The starting design was a helical minibinder of 75 residues, which laid its second and third helices across the strands and neighbouring loops of its target, a YmaF family protein from Virgibacillus.

Target sequence: MKENDRHTHAYFGATICEDGHTHLHLGVTGAAIESKDGHYHKVYGNTTFNDEHFHYYEAHTGPPIQLPDGYHIHYTEFKTKESNGHIHDIKGFTAASKY

Starting design: DLGRRLKREALRIVEEAERMINRSRSNSLLVRITRFMVRMHKEFVRNASVKNEFALKVALESVEKLKREVEEVLQ

The predicted pose of the binder on its target:
Amino acid sequence: MKENDRHTHAYFGATICEDGHTHLHLGVTGAAIESKDGHYHKVYGNTTFNDEHFHYYEAHTGPPIQLPDGYHIHYTEFKTKESNGHIHDIKGFTAASKY
Amino acid sequence: DLGRRLKREALRIVEEAERMINRSRSNSLLVRITRFMVRMHKEFVRNASVKNEFALKVALESVEKLKREVEEVLQ
């Protein structure tokens, strides 16, 4: 029996470099949301302030990638909202957590 | 003033997490992933502007969660 099926993960990611700059992001995911592929989490927030702007993002993680001893991580890949006339692609992953 | 306090606290927490994970002699994938995440969070916090209080508040929450995750991994 899993005692905490509302688990979350710390996460980190970065944009690819575009127009001579990049942005970072981190945070804590939302709680697990069940899906056909196991579960996913929501991620949302703002990137770092770089090159006089930042971007809002709101996305889902991918499905769990299993690790030993009941741990897992999730990959993230998504696009920011537009700011300053452009968007960035963000890639990252979560820290390992248990169910 | 709030930003400076947030950054100082986030640094304290992530540096504690770093010391904990770096004491592990394990070469497991779990430990390697966890150490990488700690390093990335530390770099974020070190470079964050004290004027960006929202980012620092989020960073503090993230490093607090990450430290608990480190504690679990090392147990």
């Amino acid at each position: 029996m899993k005692e905490n099926d509302r688990h979350t993960h710390a996460y980190f990611g970065a944009t690819i470099c575009e127009d001579g700059h990049t942005h970072l992001h981190l945070g804590v995911t939302g709680a697990a949301i069940e899906s056909k592929d196991g579960h996913y989490h929501k991620v949302y927030g703002n990137t770092t302030f770089n090159d006089e702007h930042f971007h809002y993002y709101e996305a889902h993680t991918g499905p769990p990638i299993q690790l030993p001893d009941g741990y897992h991580i999730h990959y993230t890949e998504f696009k920011t909202k537009e700011s300053n006339g452009h968007i960035h692609d963000i890639k990252g992953f979560t820290a390992a957590s248990k169910y | 003033d709030l930003g400076r306090r947030l950054k100082r606290e986030a640094l304290r927490i992530v540096e504690e997490a770093e010391r904990m994970i770096n004491r592990s002699r394990s070469n497991s994938l779990l430990v390697r992933i966890t150490r990488f995440m700690v390093r990335m969070h530390k770099e974020f916090v070190r470079n964050a502007s004290v004027k960006n209080e929202f980012a620092l508040k989020v960073a503090l929450e993230s490093v607090e969660k990450l430290k608990r995750e480190v504690e679990e991994v090392l147990q």

All structures and outcomes described here came from computational prediction, and none was measured.

Helix 2 made mostly hydrophobic contacts. Its Leu29, Leu30 and Ile33 covered target Leu67, Tyr71 and Ile73, while its Phe36, Met37 and Met40 gathered around target Phe12 and Phe93. Binder His41 and Phe44 met target Leu26. Helix 3 added packing and four hydrogen bonds, from its Ser62, Lys65 and Glu69 to the target backbone and from the backbone of its Glu72 to target Tyr71.

## Round 1: E72I

E72I ranked far worse than the starting design. Binder Glu72 had bonded to target Tyr71 through its backbone, and the variant could not be placed reliably. Isoleucine retains those backbone atoms, so that contact alone did not explain the result.

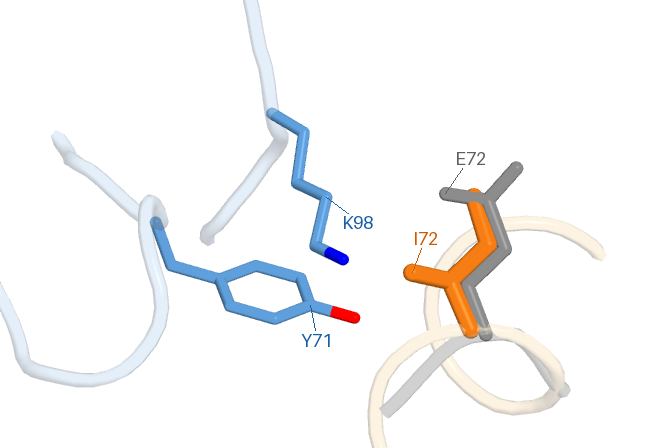
E72I overlaid on the earlier pose near target Tyr71 and Lys98, with the old side chain gray, the new one orange and target residues blue. In every panel, a dashed line is a polar contact in that particular model; the text goes by what most predictions agree on, which may be fewer bonds.

## Round 2: M40I+F54I+K65S

The calculation strongly disfavored M40I+F54I+K65S. Binder Met40 had touched target Phe12, binder Phe54 had met target Asn46, and binder Lys65 had stretched along target Thr8, His9, Ala10 and Val28. No dependable complex emerged. All three replacements had less reach and may have left gaps, although their effects could not be separated.

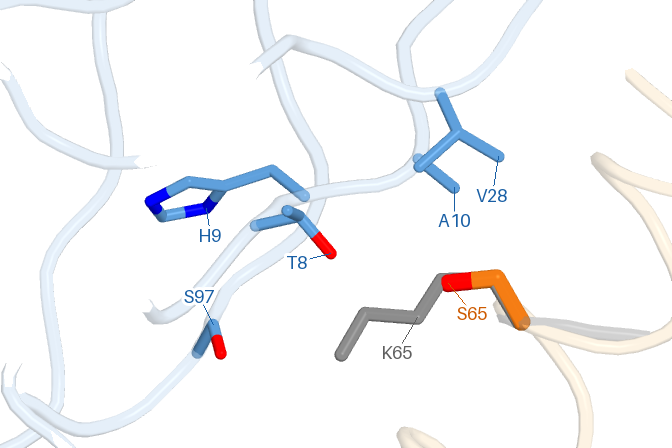
K65S overlaid on the earlier pose near target Thr8, His9, Ala10 and Val28.

## Round 3: S62Y

With S62Y, the design was much less likely to bind, by the model. Binder Ser62 had sat against target Gly27 and hydrogen-bonded to its backbone. The variant's position was uncertain, but so close an approach probably left no room for an aromatic ring.

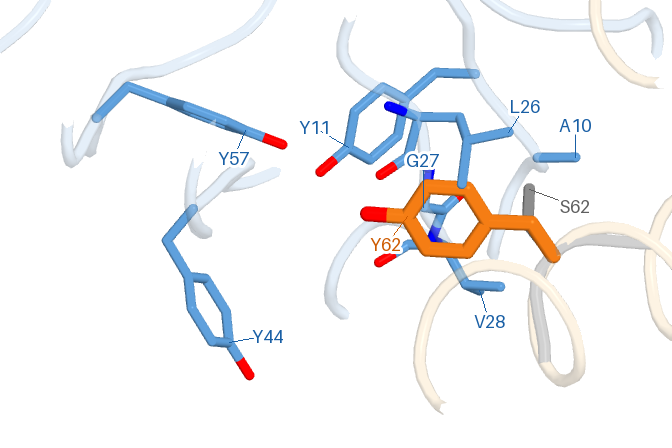
S62Y overlaid on the earlier pose near target Leu26, Gly27 and Val28.

## Round 4: F36W

F36W left the ranking essentially unchanged and was not kept. Binder Phe36 had rested on target Phe93, whereas tryptophan only grazed target Phe12. The larger ring apparently added little useful packing.

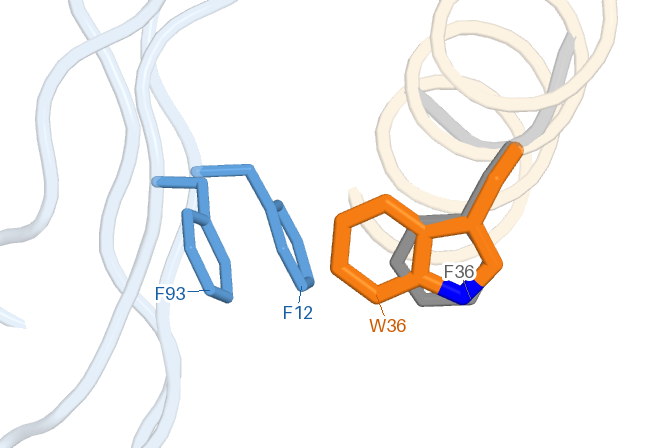
F36W beside target Phe12 and Phe93.

## Round 5: N52I+V58Y+K65Y

N52I+V58Y+K65Y underperformed severely in silico. Binder Asn52 had lightly touched target Phe49, binder Val58 had leaned on target Leu26, and binder Lys65 had bonded to the backbone of target Thr8. Two tyrosines may have crowded this face of helix 3, but without a trustworthy structure the cause remained open.

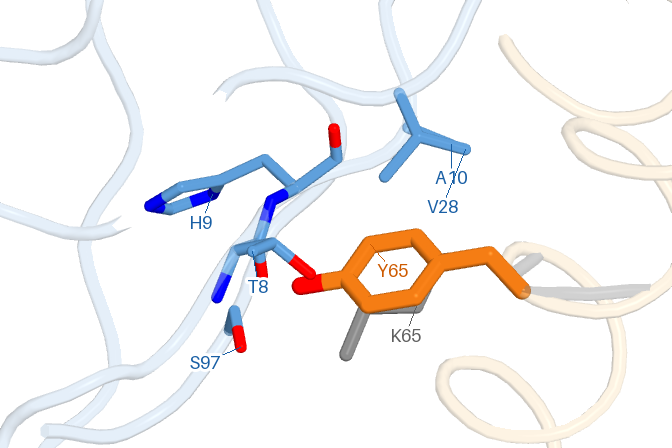
K65Y overlaid on the earlier pose near target Thr8, His9 and Val28.

## Round 6: M40I

M40I, now made alone, ranked worse. Binder Met40 had lain against target Phe12, and the variant's contacts were uncertain. Flexible methionine can mould itself to an aromatic ring, which the shorter, β-branched isoleucine probably did less well. The larger drop in round 2 suggested that the other edits there had carried an additional cost.

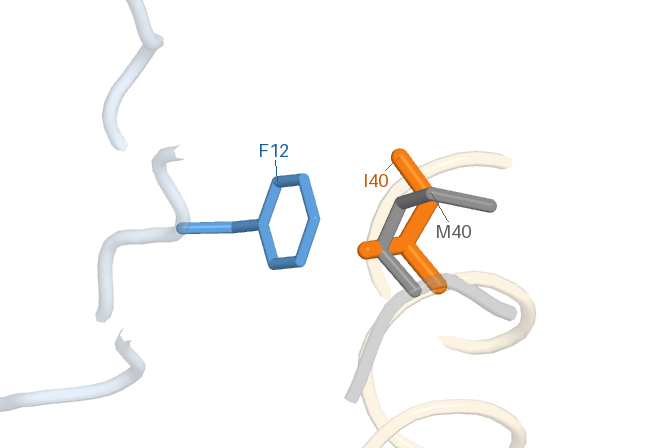
M40I beside target Phe12.

## Round 7: E72F

E72F was expected to reduce affinity. No reliable arrangement showed whether the backbone bond to target Tyr71 survived. Phenylalanine cost less than isoleucine had, but both results suggested that this position near the binder's end suited a charged side chain better than a hydrophobic one.

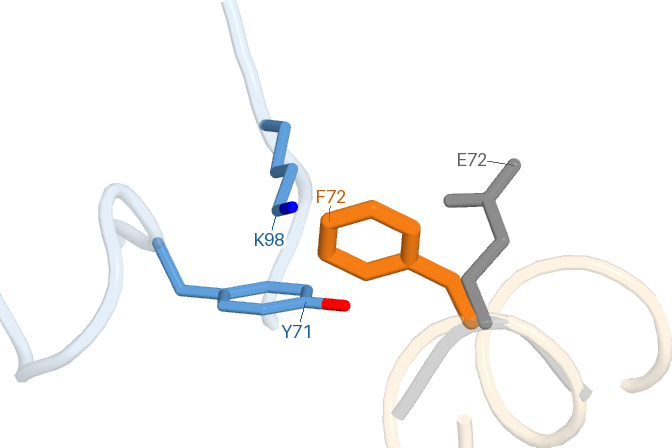
E72F overlaid on the earlier pose near target Tyr71 and Lys98.

## Round 8: I33H

I33H outperformed the start in silico, and this variant became the working design. Isoleucine had contacted target Leu67 and Ile73. Histidine kept Ile73, reached target Phe93 and hydrogen-bonded to the backbone of target Thr94, while binder Phe36 lost its contact with Phe93. A ring able both to pack and to bond plausibly suited this spot, where hydrophobic side chains adjoined accessible backbone.

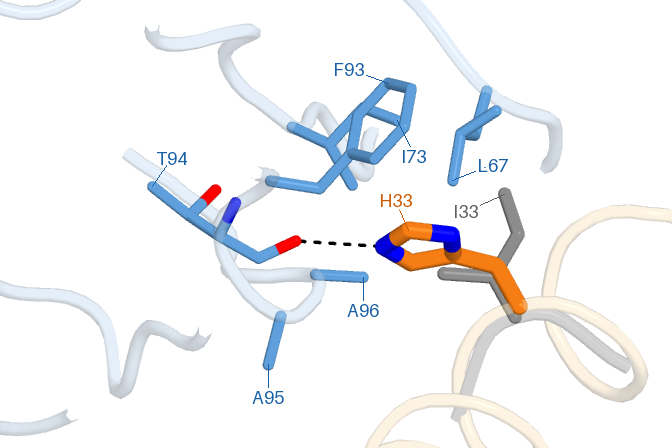
I33H among target Leu67, Ile73, Phe93 and Thr94.

## Round 9: F54Y+V58D

F54Y+V58D was favored by the calculation, and both edits were carried forward. Binder position 58 exchanged packing against target Leu26 for a hydrogen bond to target Asn46, while binder Tyr54 merely brushed Asn46 and the target's own Phe54. Among other shifts, binder Phe44 lost target Phe12 and gained target His25. Aspartate is a good hydrogen-bond acceptor, so its new partner offered a plausible explanation, but neither edit was tested alone.

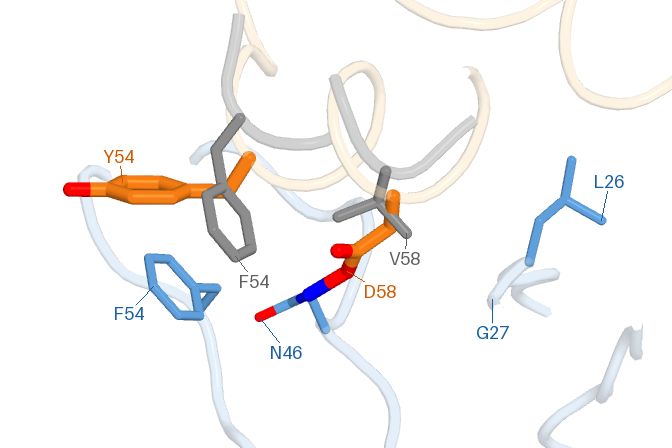
F54Y+V58D beside target Leu26, Asn46 and Phe54.

## Round 10: M37N+A59V+S62K

M37N+A59V+S62K ranked far below the working design. Binder Met37 had spanned target Tyr11, Phe12 and Phe93 through Ala95, and the small binder residues Ala59 and Ser62 had fitted against target Leu26. The variant found no convincing placement. It may have stripped hydrophobic surface from one site while overfilling another.

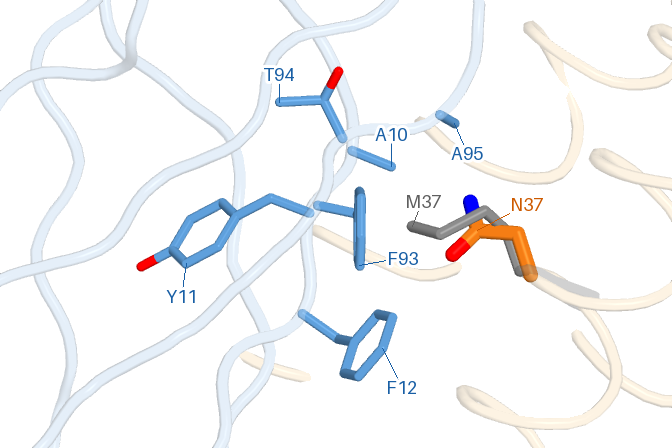
M37N overlaid on the earlier pose near target Tyr11, Phe12 and Phe93.

## Round 11: H33F+F44Y+D58Q

By the model, H33F+F44Y+D58Q made binding less likely. Binder Phe33 still packed around target Ile73 and Ala95 but lacked histidine's bond to target Thr94. Binder Gln58 bonded to target Tyr57 and the Leu26 backbone instead of Asn46, and binder Tyr44 kept the partners of phenylalanine. The new contacts apparently did not make up for those surrendered, though no single edit could be blamed.

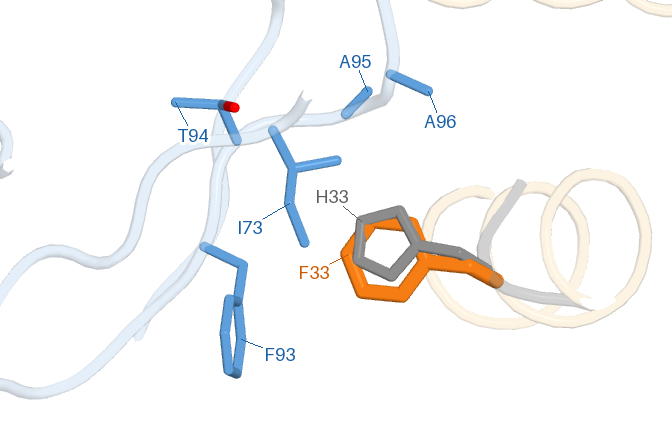
H33F among target Ile73, Phe93, Thr94 and Ala95.

## Round 12: K65G

K65G was expected to reduce affinity sharply. Binder Lys65 had run along target Thr8, His9, Ala10 and Val28, and without it the complex was poorly defined. Lysine offers a long hydrocarbon stem as well as a charge. Glycine removed both and may also have loosened the helix.

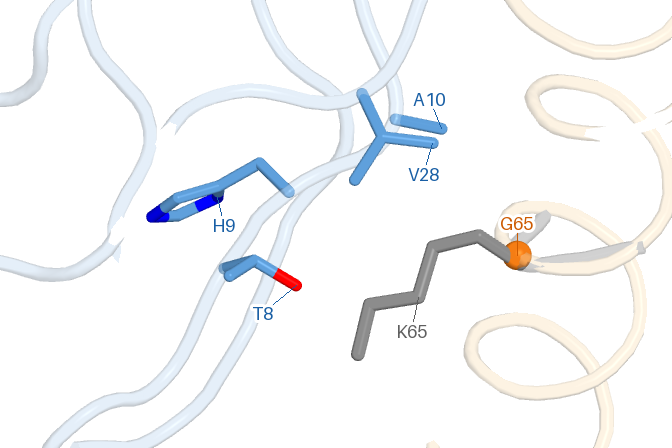
K65G overlaid on the earlier pose near target Thr8, His9, Ala10 and Val28.

## Round 13: Y54V+S62F+L66I

Y54V+S62F+L66I was heavily disfavored by the calculation. Binder Tyr54 had been peripheral, binder Ser62 had bonded to target Gly27, and binder Leu66 had touched target Ala10. The new contacts could not be established. Crowding at position 62 would fit rounds 3 and 10 as well, although only the tyrosine replacement was tested alone.

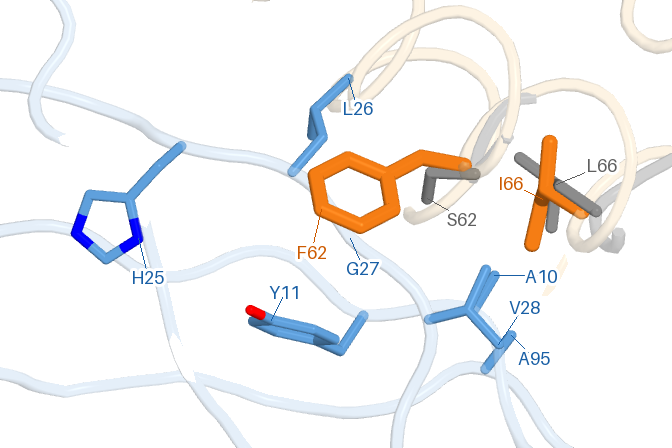
S62F+L66I overlaid on the earlier pose near target Ala10, Leu26 and Gly27.

## Round 14: N52S+Y54F+E69N

N52S+Y54F+E69N was expected to enhance affinity and entered the working design. Binder Ser52 gave up asparagine's contact with target Thr48 for a bond to the backbone of target Phe49, and the restored binder Phe54 settled against target Asn46. Binder position 69 switched its hydrogen bond from the backbone of target Ala10 to that of Ala96.

Elsewhere, binder Asp58 gained a bond to the backbone of target Asn46 and binder Lys65 one to target Thr8. Binder Leu66 left target Ala10, and binder Glu72 now leaned on target Tyr71 instead of bonding to it. Short polar side chains seemed well matched to the backbone of the target's loops, but the gain belonged to the three edits jointly.

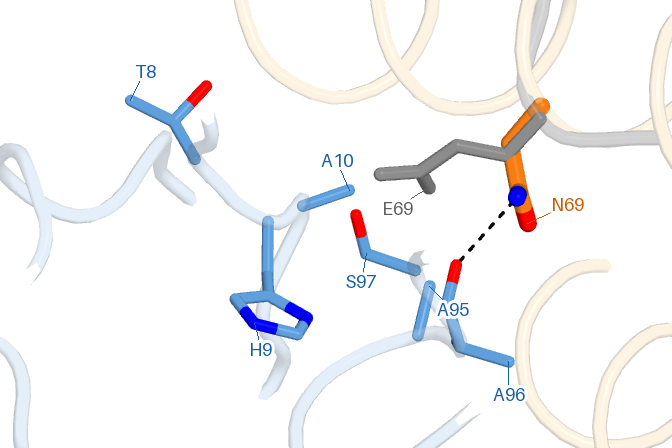
E69N near target Ala10, Ala95 and Ala96.

## Round 15: F44L+A55Y+E61L

In silico, F44L+A55Y+E61L underperformed the working design. Binder Leu44 kept target Leu24 and Leu26 and gained Phe12, but lost His25 and Thr48. Binder Tyr55 spread from target Thr48, alanine's partner, onto Thr47 and Leu24 through Leu26, while binder position 61 still only skimmed target Val28. The broader packing did not explain the decline, although tyrosine may have been a poor substitute for the ring removed from position 44.

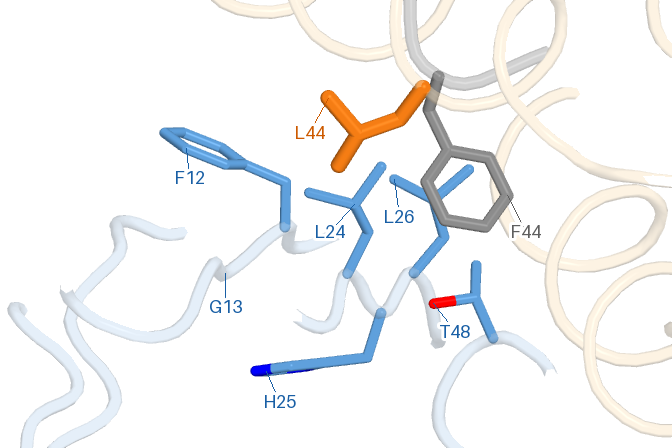
F44L among target Phe12, Leu24, His25, Leu26 and Thr48.

## Round 16: S52Y+A55N+N69E

The variant carrying S52Y+A55N+N69E ranked worse. Binder Tyr52 lay against target Phe49 without serine's backbone bond, and binder Glu69 returned from target Ala96 to Ala10. Binder Asn55 added a bond to the backbone of target Thr47, but binder Asp58 lost its bond to that of Asn46. The result was consistent with a preference for the polar arrangement of round 14.

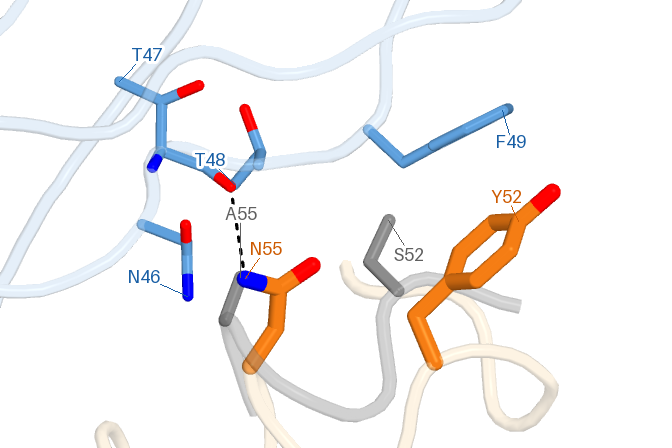
S52Y+A55N beside target Asn46, Thr47, Thr48 and Phe49.

## Round 17: M37H+F54R+D58S

M37H+F54R+D58S left the design far less likely to bind, by the model. Binder His37 bonded to the backbone of target Phe93 and Thr94 but lacked methionine's contact with target Tyr11. Binder Arg54 and Ser58 made only glancing contacts, giving up the packing and hydrogen bond at target Asn46. Binder His33 also lost target Phe93, and binder Lys65 its bond to target Thr8. Together, these losses presumably outweighed the new bonds.

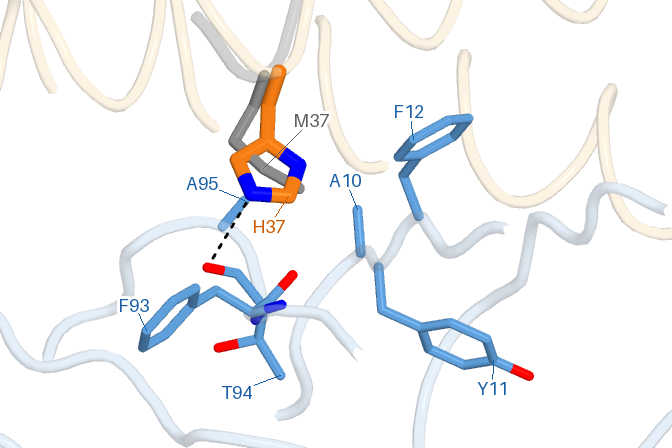
M37H among target Tyr11, Phe93, Thr94 and Ala95.

## The final design and the target's preferences

The best design of the series was that of round 14. It differed from the start by I33H+N52S+V58D+E69N and ranked far better, with a confidently predicted interface.

Final design: DLGRRLKREALRIVEEAERMINRSRSNSLLVRHTRFMVRMHKEFVRNASVKSEFALKDALESVEKLKRNVEEVLQ

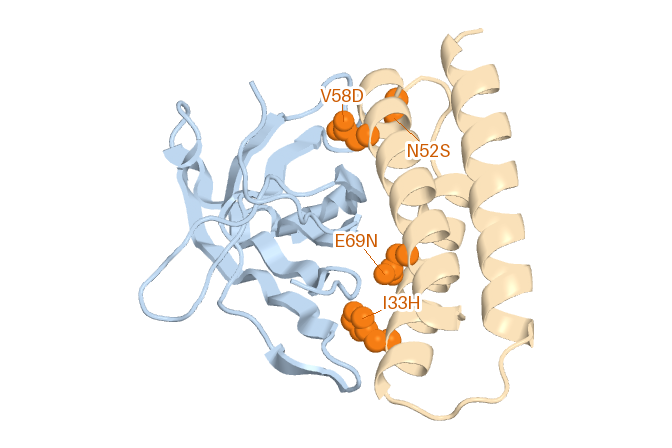
The final complex, with the target pale blue, the binder pale orange and the side chains that differ from the start as orange spheres.

On binder helix 2, the predictions favored a largely hydrophobic face. Leucines at 29 and 30 covered target Leu67 and Tyr71, flexible methionines at 37 and 40 lay against target Tyr11, Phe12 and Phe93, and phenylalanine at 44 spanned target Leu24 through Leu26. At position 33 they preferred histidine, which combined packing with a bond to the backbone of target Thr94 and was the only gain traced to a single edit.

Along the binder's loop and helix 3, they favored short polar residues that reached the target backbone: Ser52 to target Phe49, Asp58 to target Asn46, Ser62 to target Gly27 and Asn69 to target Ala96. The support for positions 52, 58 and 69 came only from combined edits. They also favored keeping the long binder Lys65 against target Thr8 through Ala10.

The clearest edits to avoid, by the model, were a bulky residue at binder position 62, glycine at 65, isoleucine at 40 and hydrophobic replacements at 72. Polar residues at 37 appeared only in strongly disfavored combinations. Extra bulk or additional hydrogen bonds did not reliably improve the ranking when established contacts were lost in exchange.